# Substitutions in a minibinder against a Streptomyces helix-turn-helix regulator

The site on this Streptomyces helix-turn-helix transcriptional regulator poses a mixed chemical problem. A strand presents backbone groups that need hydrogen-bond partners, while the nearby helices place aromatic rings and small alanines among charged side chains. A binder must cover the nonpolar surface without stranding polar groups away from water. All structures here are computer models, and all effects on binding are predicted from them rather than measured.

Target sequence: MNPPTPPTEYSEAFGPWLGRQLRRAGMSQADLADQLGTTRATVSAWITGRAQPHAETRARIAAALATTKPC

Starting binder, 94 residues: MSLSKLMMVQMRAELTAKDGKKESRYFVVQIIDNEVTILFEDGIVTVFEAETIEEAGERIFKILRRKYKGYKPETIKEAVDRLVKELEELAKAS

Backbone model:
């Protein structure tokens, strides 16, 4: 039998999720900032929870991550 | 080779509360390979894995029923059915 797997369902805040997505995509915080027309400091604040993006901004972030694909 | 490993749908779920009042709820569903992510309007992100769009829809329905317990399940089901149809269309377009 395989070792225990991670939970099949979990919830988390947007910041930690975003940090994970950047690492998976191989994107830096600066890369995302440039793509969105904002600053690296702002992206860092989102990831750490020091600032919260609005729902519209969260959708723009998700779309930016969606248009990044490996070749 | 599949280049379509990413799907994203912005949903407006028109839910009916058990007292009959109608409300719109917004969320984004993203699928990358087998990982399904729901971005809720309150800033919570829920993640799970699914093998098929049908399985994802069943799981999303259960998640939405827990999150929106005061709403008629049939209106939640209708929203999920629309989401699943849209995901299936995106999968075919890729």
């Amino acid at each position: 039998m395989n070792p225990p797997t991670p939970p099949t369902e979990y919830s988390e805040a947007f910041g930690p999720w975003l940090g994970r997505q950047l690492r998976r995509a191989g994107m830096s915080q600066a890369d995302l900032a440039d793509q969105l027309g904002t600053t690296r400091a702002t992206v860092s604040a989102w990831i750490t929870g020091r600032a919260q993006p609005h729902a519209e901004t969260r959708a723009r972030i998700a779309a930016a991550l969606a248009t990044t694909k490996p070749c | 080779m599949s280049l379509s490993k990413l799907m994203m749908v912005q949903m407006r779920a028109e839910l009916t509360a058990k007292d009959g009042k109608k409300e719109s709820r917004y969320f984004v569903v993203q699928i990358i390979d087998n990982e399904v992510t729901i971005l809720f309007e309150d800033g919570i992100v829920t993640v799970f894995e699914a093998e098929t769009i049908e399985e994802a829809g069943e799981r999303i329905f259960k998640i939405l029923r827990r999150k929106y317990k005061g709403y008629k399940p049939e209106t939640i089901k209708e929203a999920v059915d629309r989401l699943v149809k849209e995901l299936e269309e995106l999968a075919k377009a890729s």

In the starting model, the binder's fourth strand pairs with target Y10, E12 and F14. Its other strands face the target's helices, and its own helix meets target E9. Each round modifies the baseline, meaning the best design so far.

## Round 1: R59->E

Binder R59, in the helix, forms a salt bridge with target E9. In terms of predicted binding, R59->E is neither a gain nor a loss. The glutamate puts like charges close together, and the backbone of binder F40 gains a hydrogen bond to target R58. Tolerance of this charge reversal suggests that the salt bridge contributes little, and the baseline is unchanged.

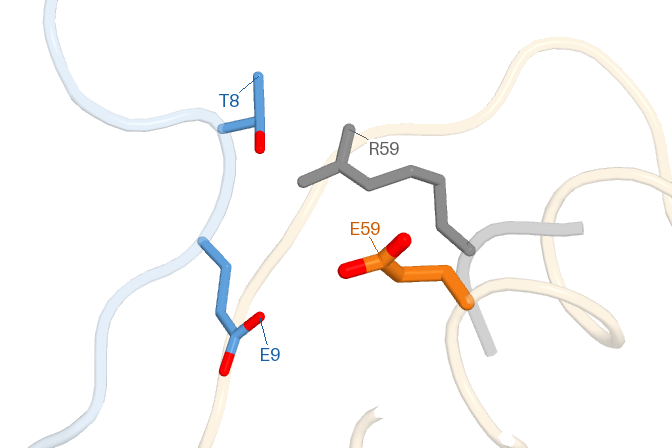
R59->E near target T8 and E9, with the old side chain in gray, the new one in orange and target residues in blue. Dashes in these pictures mark polar contacts in a single prediction; only those that persist from model to model count as bonds in the text.

## Round 2: D42->A

Binder D42, in a loop, only grazes target R58. For binding to the target, D42->A is predicted to be harmful. Alanine makes similarly marginal contact, and the F40 backbone bond appears again. The contacts do not explain the loss, though aspartate may support the turn or attract the arginine from a distance. D42 stays.

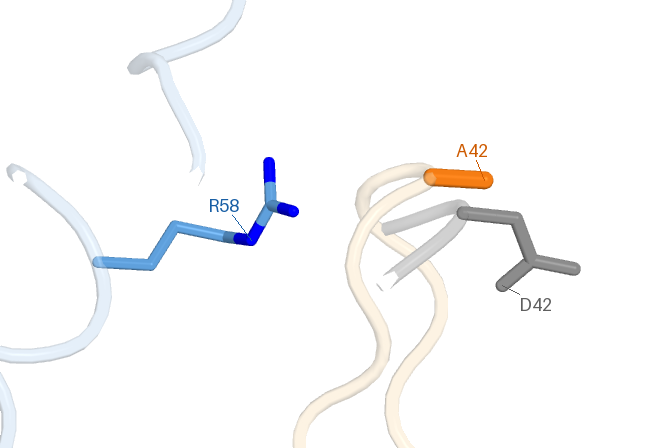
D42->A beside target R58.

## Round 3: L39->Y and R59->N

Binder L39, on the third strand, rests against target F14 and W17, while binder R59 pairs with target E9. For the double variant, predicted affinity falls. Tyrosine keeps both aromatic neighbors and reaches target A62, and asparagine makes no stable contact. Binder I32 gains target A66, and the F40 bond recurs. Since round 1 tolerates losing R59, the bulkier tyrosine is the likelier cause, but it is not tested alone. Neither substitution is kept.

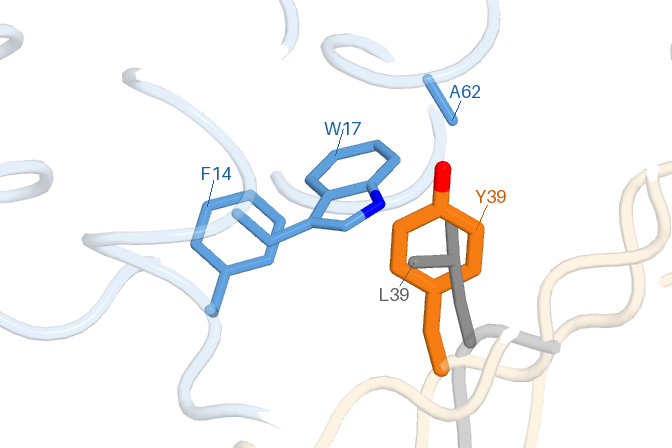
L39->Y with target F14, W17 and A62.

## Round 4: L39->D and V47->I

Binder L39 covers target F14 and W17, and binder V47, on the fourth strand, meets target Y10 through both backbone and side chain. In the modelled complex, the variant binds less favorably than the baseline.

Aspartate retains F14 and forms a salt bridge with target R58, but leaves W17. Isoleucine adds contact with target E12 and W17, binder Q30 also reaches W17, and the backbone bond to R58 shifts from binder E41 to F40. The cost of placing a carboxylate against an aromatic surface may outweigh these additions, although the two effects cannot be separated. The baseline stands.

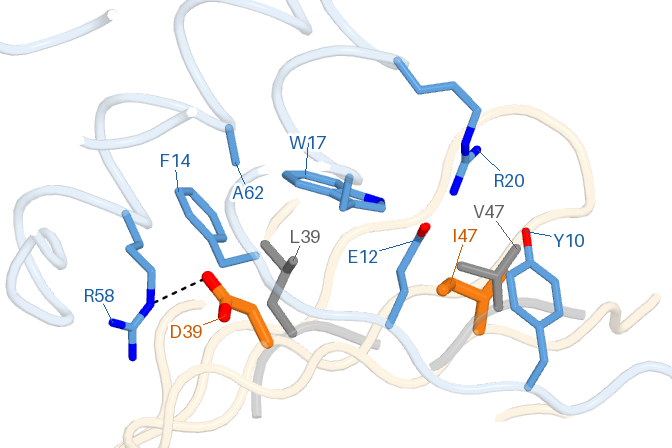
V47->I and L39->D among target Y10, E12, F14, W17, R20, R58 and A62.

## Round 5: E35->H and R59->D

Binder E35, on the third strand, forms a salt bridge with target R24, as binder R59 does with target E9. In terms of predicted binding, the pair is a step backward and is dropped. Neither new side chain holds a lasting contact, though the F40 bond returns. Because another acid is tolerated at position 59, suspicion falls on the lost E35 salt bridge, without proof.

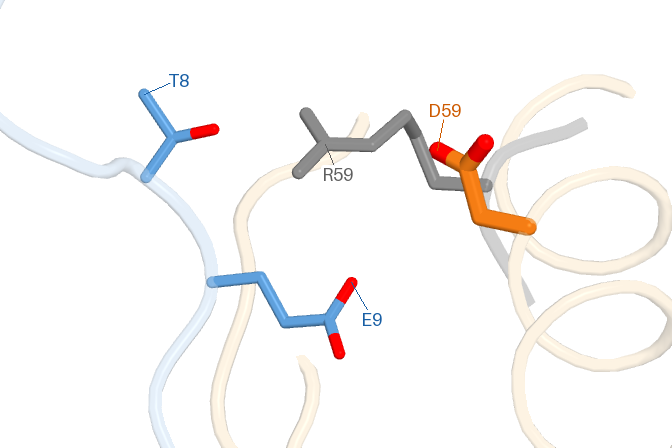
R59->D near target T8 and E9.

## Round 6: M8->V

Binder M8, on the first strand, lies against target A62 and A63. For binding to the target, M8->V is predicted to be beneficial, and it enters the baseline.

Valine keeps both alanine contacts. Binder Q30 now touches target A62 and hydrogen-bonds to its backbone, and binder I32 meets target A66, while binder L39 loses target F14. A short, beta-branched residue suits a strand and probably lets the sheet settle closer to this alanine-rich helix.

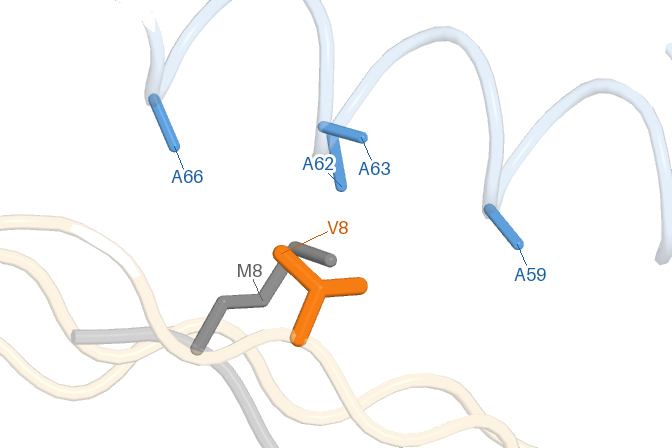
M8->V facing target A59, A62, A63 and A66.

## Round 7: V47->T

Binder V47 shares a backbone hydrogen bond with target Y10 and leans against that residue. For the V47->T variant, predicted affinity stays level. Threonine preserves both interactions, although binder Q30 loses its packing against target A62. The similar branched shape appears sufficient here, even with a hydroxyl. The baseline retains valine.

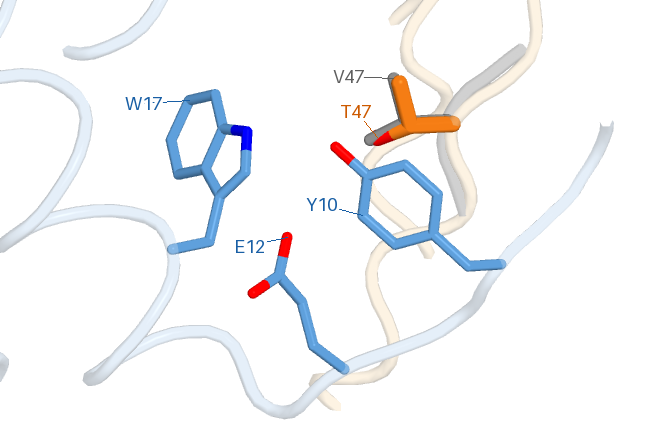
V47->T with target Y10, E12 and W17.

## Round 8: R59->K and I63->M

Both binder residues address target E9, R59 through a salt bridge and I63 through packing. In the modelled complex, the variant binds less favorably and is set aside. Lysine finds no steady partner despite its positive charge, and methionine only brushes E9. Given round 1, weaker packing at position 63 is a plausible cause, though it is not isolated.

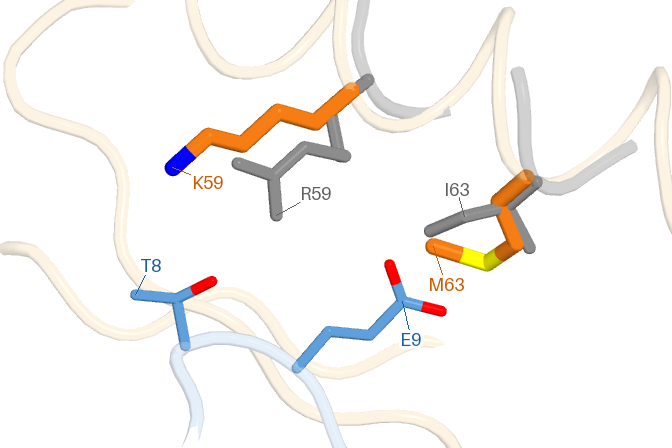
R59->K and I63->M near target T8 and E9.

## Round 9: M11->I

Binder M11, on the first strand, has no persistent contact with the target. In terms of predicted binding, M11->I is neither better nor worse. Isoleucine also stays clear of the target, while binder Q10 picks up target A59. A conservative change outside the interface evidently matters little, and the baseline keeps M11.

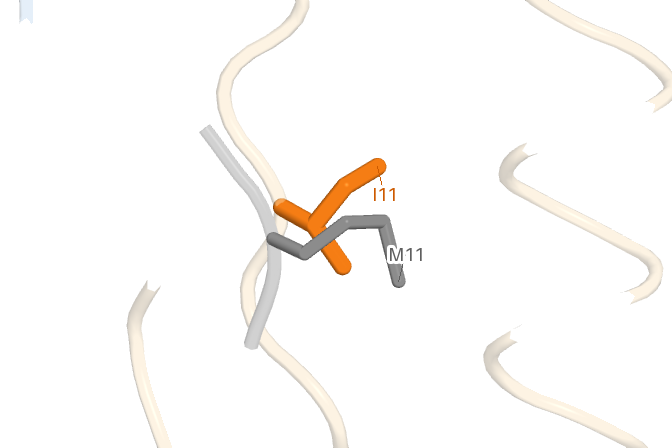
M11->I, with no target residue close enough to be drawn.

## Round 10: L39->V

In the current baseline, binder L39 contacts target W17 and R58. For binding to the target, L39->V is predicted to be harmful. Valine touches target F14 and R58 but not W17. Binder Q10 gains target A59, whereas Q30 and I32 lose their holds on target A62 and A66. Leucine stays, and the results with tyrosine, aspartate and valine together suggest that both its size and its nonpolar character fit this spot.

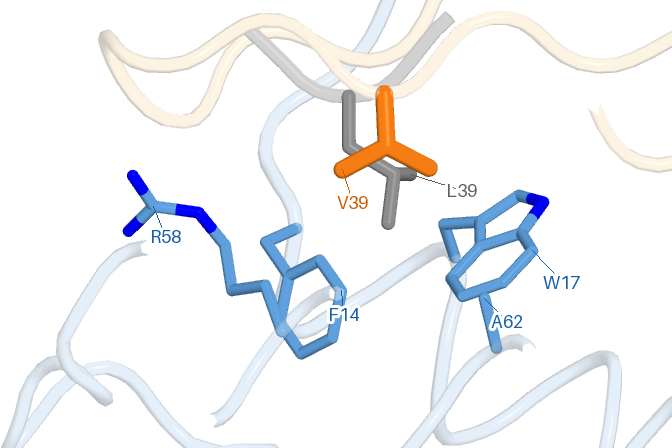
L39->V with target F14, W17, R58 and A62.

## Round 11: E35->K and V45->E

Binder E35 pairs with target R24. Binder V45, on the fourth strand, hydrogen-bonds to the backbone of target E12 and nestles against target F14 and W17. For the double variant, predicted affinity falls sharply. The model gives no reliable binding arrangement, so new contacts cannot be assigned. Lysine could repel R24, and glutamate would bring charge into an aromatic patch. Either could contribute, and both are discarded.

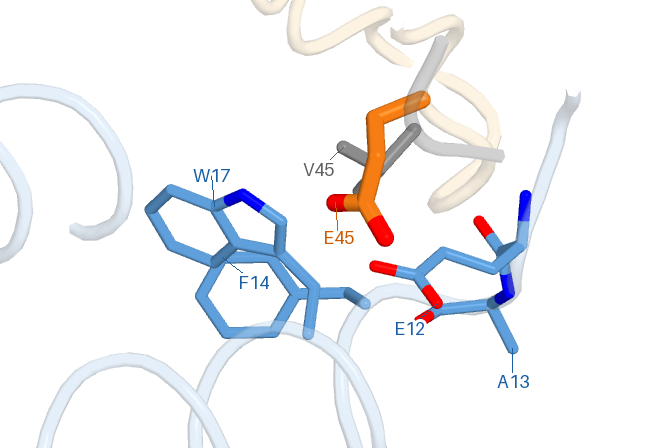
V45->E with target E12, A13, F14 and W17.

## Round 12: V28->L

Binder V28, on the second strand, sits against target A59. In the modelled complex, the V28->L variant binds less favorably. Leucine extends to target A62, and binder L39 regains target F14. However, binder V8 loses target A63, and binder Q30 loses both its packing and its hydrogen bond at A62. The longer side chain probably crowds its neighbors off the helix, and V28 is retained.

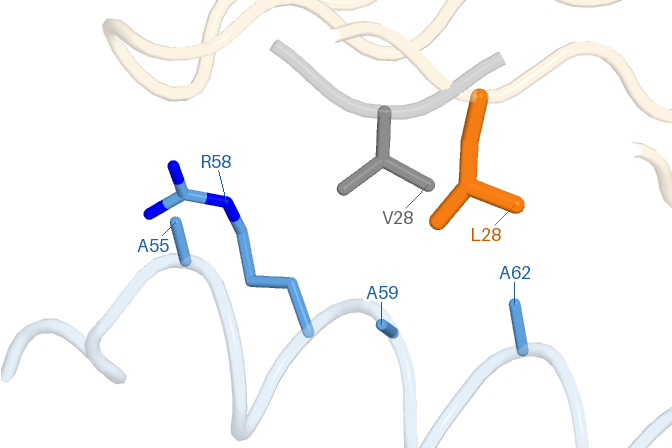
V28->L facing target A55, R58, A59 and A62.

## Round 13: V45->K

Binder V45 combines backbone pairing to target E12 with nonpolar contact to target F14 and W17. In terms of predicted binding, V45->K is a large step backward and is not kept. Again, no dependable model of the complex emerges. This single substitution shows that position 45 alone can account for such a loss. With round 11, it suggests that the aromatic patch accommodates neither sign of charge.

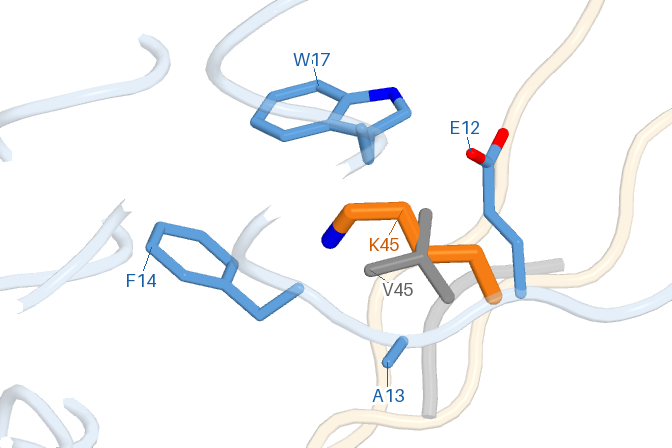
V45->K with target E12, A13, F14 and W17.

## Round 14: K5->Y and I32->L

Binder K5, in a loop, skims target A66, while binder I32, on the second strand, rests on it. For binding to the target, the combination is predicted to be harmful. Neither replacement keeps a steady contact. Binder V8 also loses target A63, and Q30 loses its hydrogen bond to target A62. This side of the interface appears to loosen, though either substitution could be responsible. The baseline stands.

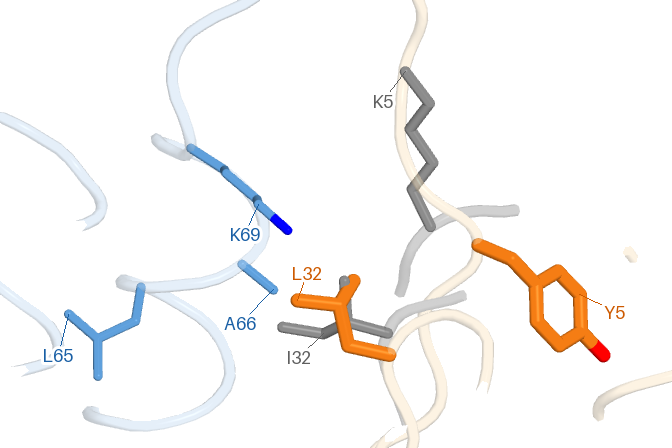
I32->L and K5->Y near target L65, A66 and K69.

## Round 15: F40->V

Binder F40, on the third strand, has only slight contact with target R58. For the F40->V variant, predicted affinity falls steeply, and F40 stays.

The valine backbone hydrogen-bonds to R58, binder V8 reaches target A66, and binder Y26 gains packing and a hydrogen bond with target E56. Meanwhile, binder Q30 and I32 lose target A62 and A66. These exchanges do not readily explain so large a loss. The phenyl ring may instead support the binder's own fold.

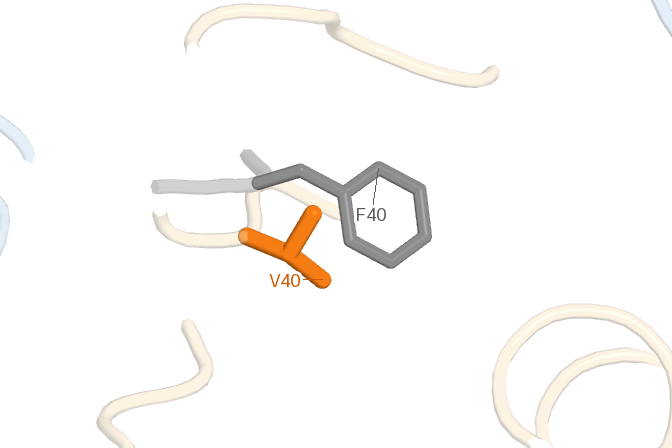
F40->V, with no target residue close enough to be drawn.

## Round 16: L6->P and T37->N

Binder L6, in a loop, touches target A66, and binder T37, on the third strand, lies against target W17. In the modelled complex, the variant binds more favorably, and both substitutions join the baseline.

Proline retains A66, while asparagine keeps the W17 contact and adds a hydrogen bond to it. Binder Q10 gains target A59, I32 gains target R24, and E35 hydrogen-bonds to target Q21, although V8 loses target A63. The amide may satisfy the tryptophan's ring NH and proline may stiffen the loop, but neither can be credited alone.

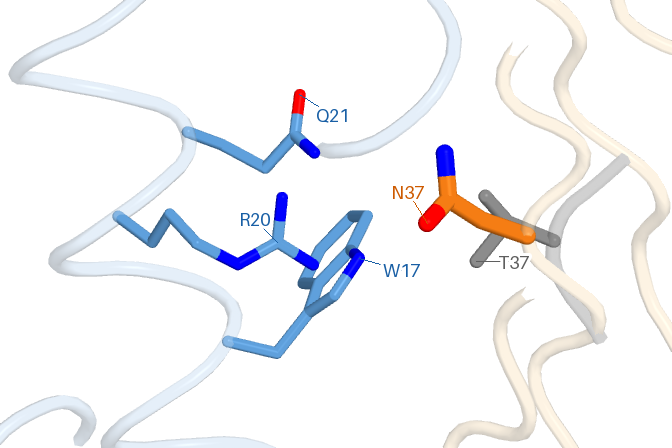
T37->N with target W17, R20 and Q21.

## Round 17: I44->K and E58->K

Binder I44, on the fourth strand, lightly touches target S11 and E12, and binder E58, in the helix, has no stable target contact. In terms of predicted binding, the pair is neither a gain nor a loss. Binder K44 only grazes target E12 and A13, and K58 stays out of contact. Both probably remain exposed to water, where charge costs little. Neither is carried forward.

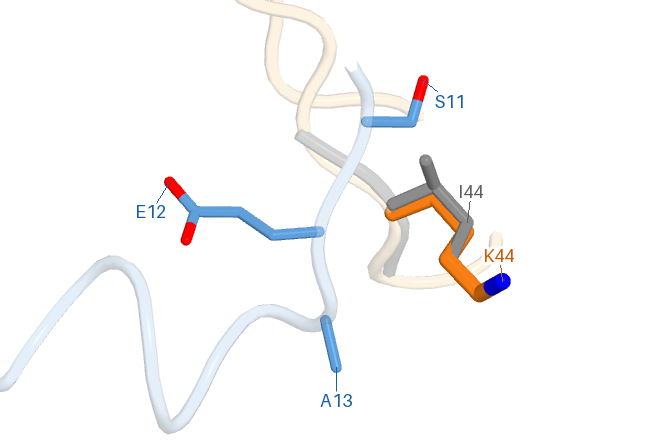
I44->K beside target S11, E12 and A13.

## Round 18: P6->L and I32->M

Binder P6 contacts target A66, and binder I32 spans target R24 and A66. For binding to the target, these substitutions are predicted to be harmful, and the baseline stands. The restored leucine still meets A66, but methionine makes only glancing contact with target Q21 and R24. As in round 14, replacing I32 accompanies lost packing, which suggests that its branched shape matters. Removing the proline may also contribute.

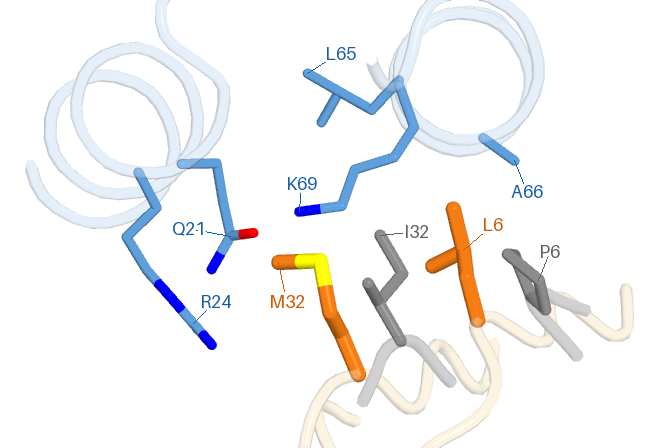
I32->M and P6->L near target Q21, R24, L65, A66 and K69.

## Round 19: I44->T and V45->N

Binder I44 lies at the fringe of target S11 and E12, while binder V45 pairs with the E12 backbone and covers target F14 and W17. For the double variant, predicted affinity falls sharply, and it is discarded.

Threonine brushes E12. Asparagine preserves the backbone bond and W17 contact but loses F14. At target R24, binder I32 adds a backbone hydrogen bond and E35 adds packing. Because position 44 tolerates lysine and every polar replacement of V45 accompanies a large predicted loss, asparagine is the likelier cause.

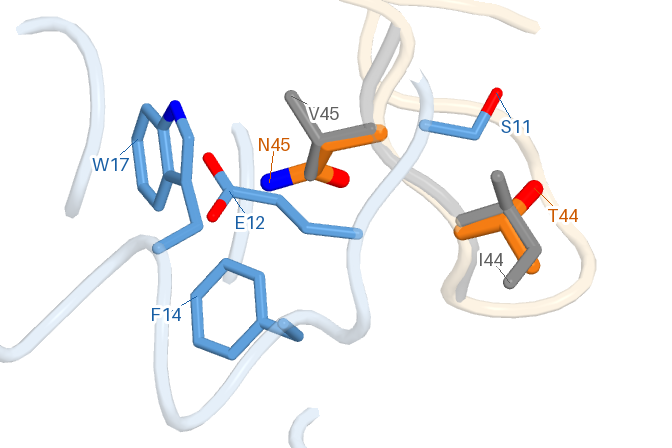
V45->N and I44->T with target S11, E12, F14 and W17.

## Final design and requirements of the site

The best design is the round 16 variant, carrying L6->P, M8->V and T37->N. It is predicted to bind far better than the starting design, and its interface is modelled with confidence.

Final sequence: MSLSKPMVVQMRAELTAKDGKKESRYFVVQIIDNEVNILFEDGIVTVFEAETIEEAGERIFKILRRKYKGYKPETIKEAVDRLVKELEELAKAS

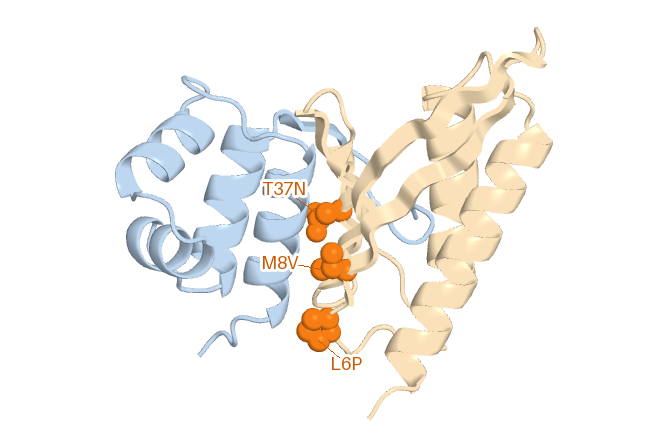
The final complex, with the target in pale blue, the binder in pale orange and side chains that differ from the start as orange spheres.

The predictions favor a strand that pairs binder G43, V45 and V47 with the backbone of target F14, E12 and Y10. Position 45 calls for a compact nonpolar side chain against target F14 and W17, whereas position 47 accepts valine or threonine. Beside target W17, the preferred combination is leucine at binder 39 and a hydrogen-bonding asparagine at 37, the latter supported only together with P6.

Against the target's alanine-rich helix, the models favor short, branched valines at binder 8 and 28, with Q30 bonding to the backbone of target A62 and I32 reaching target A66 and R24. Around the edge, binder E35 ends up paired with target R20 and Q21, and binder I63 and R66 meet target E9, where the additional salt bridge from R59 appears dispensable.

The predictions argue against polar or charged residues at binder 45, longer side chains at 8 and 28, and trimming F40 or D42 merely because they make little contact with the target.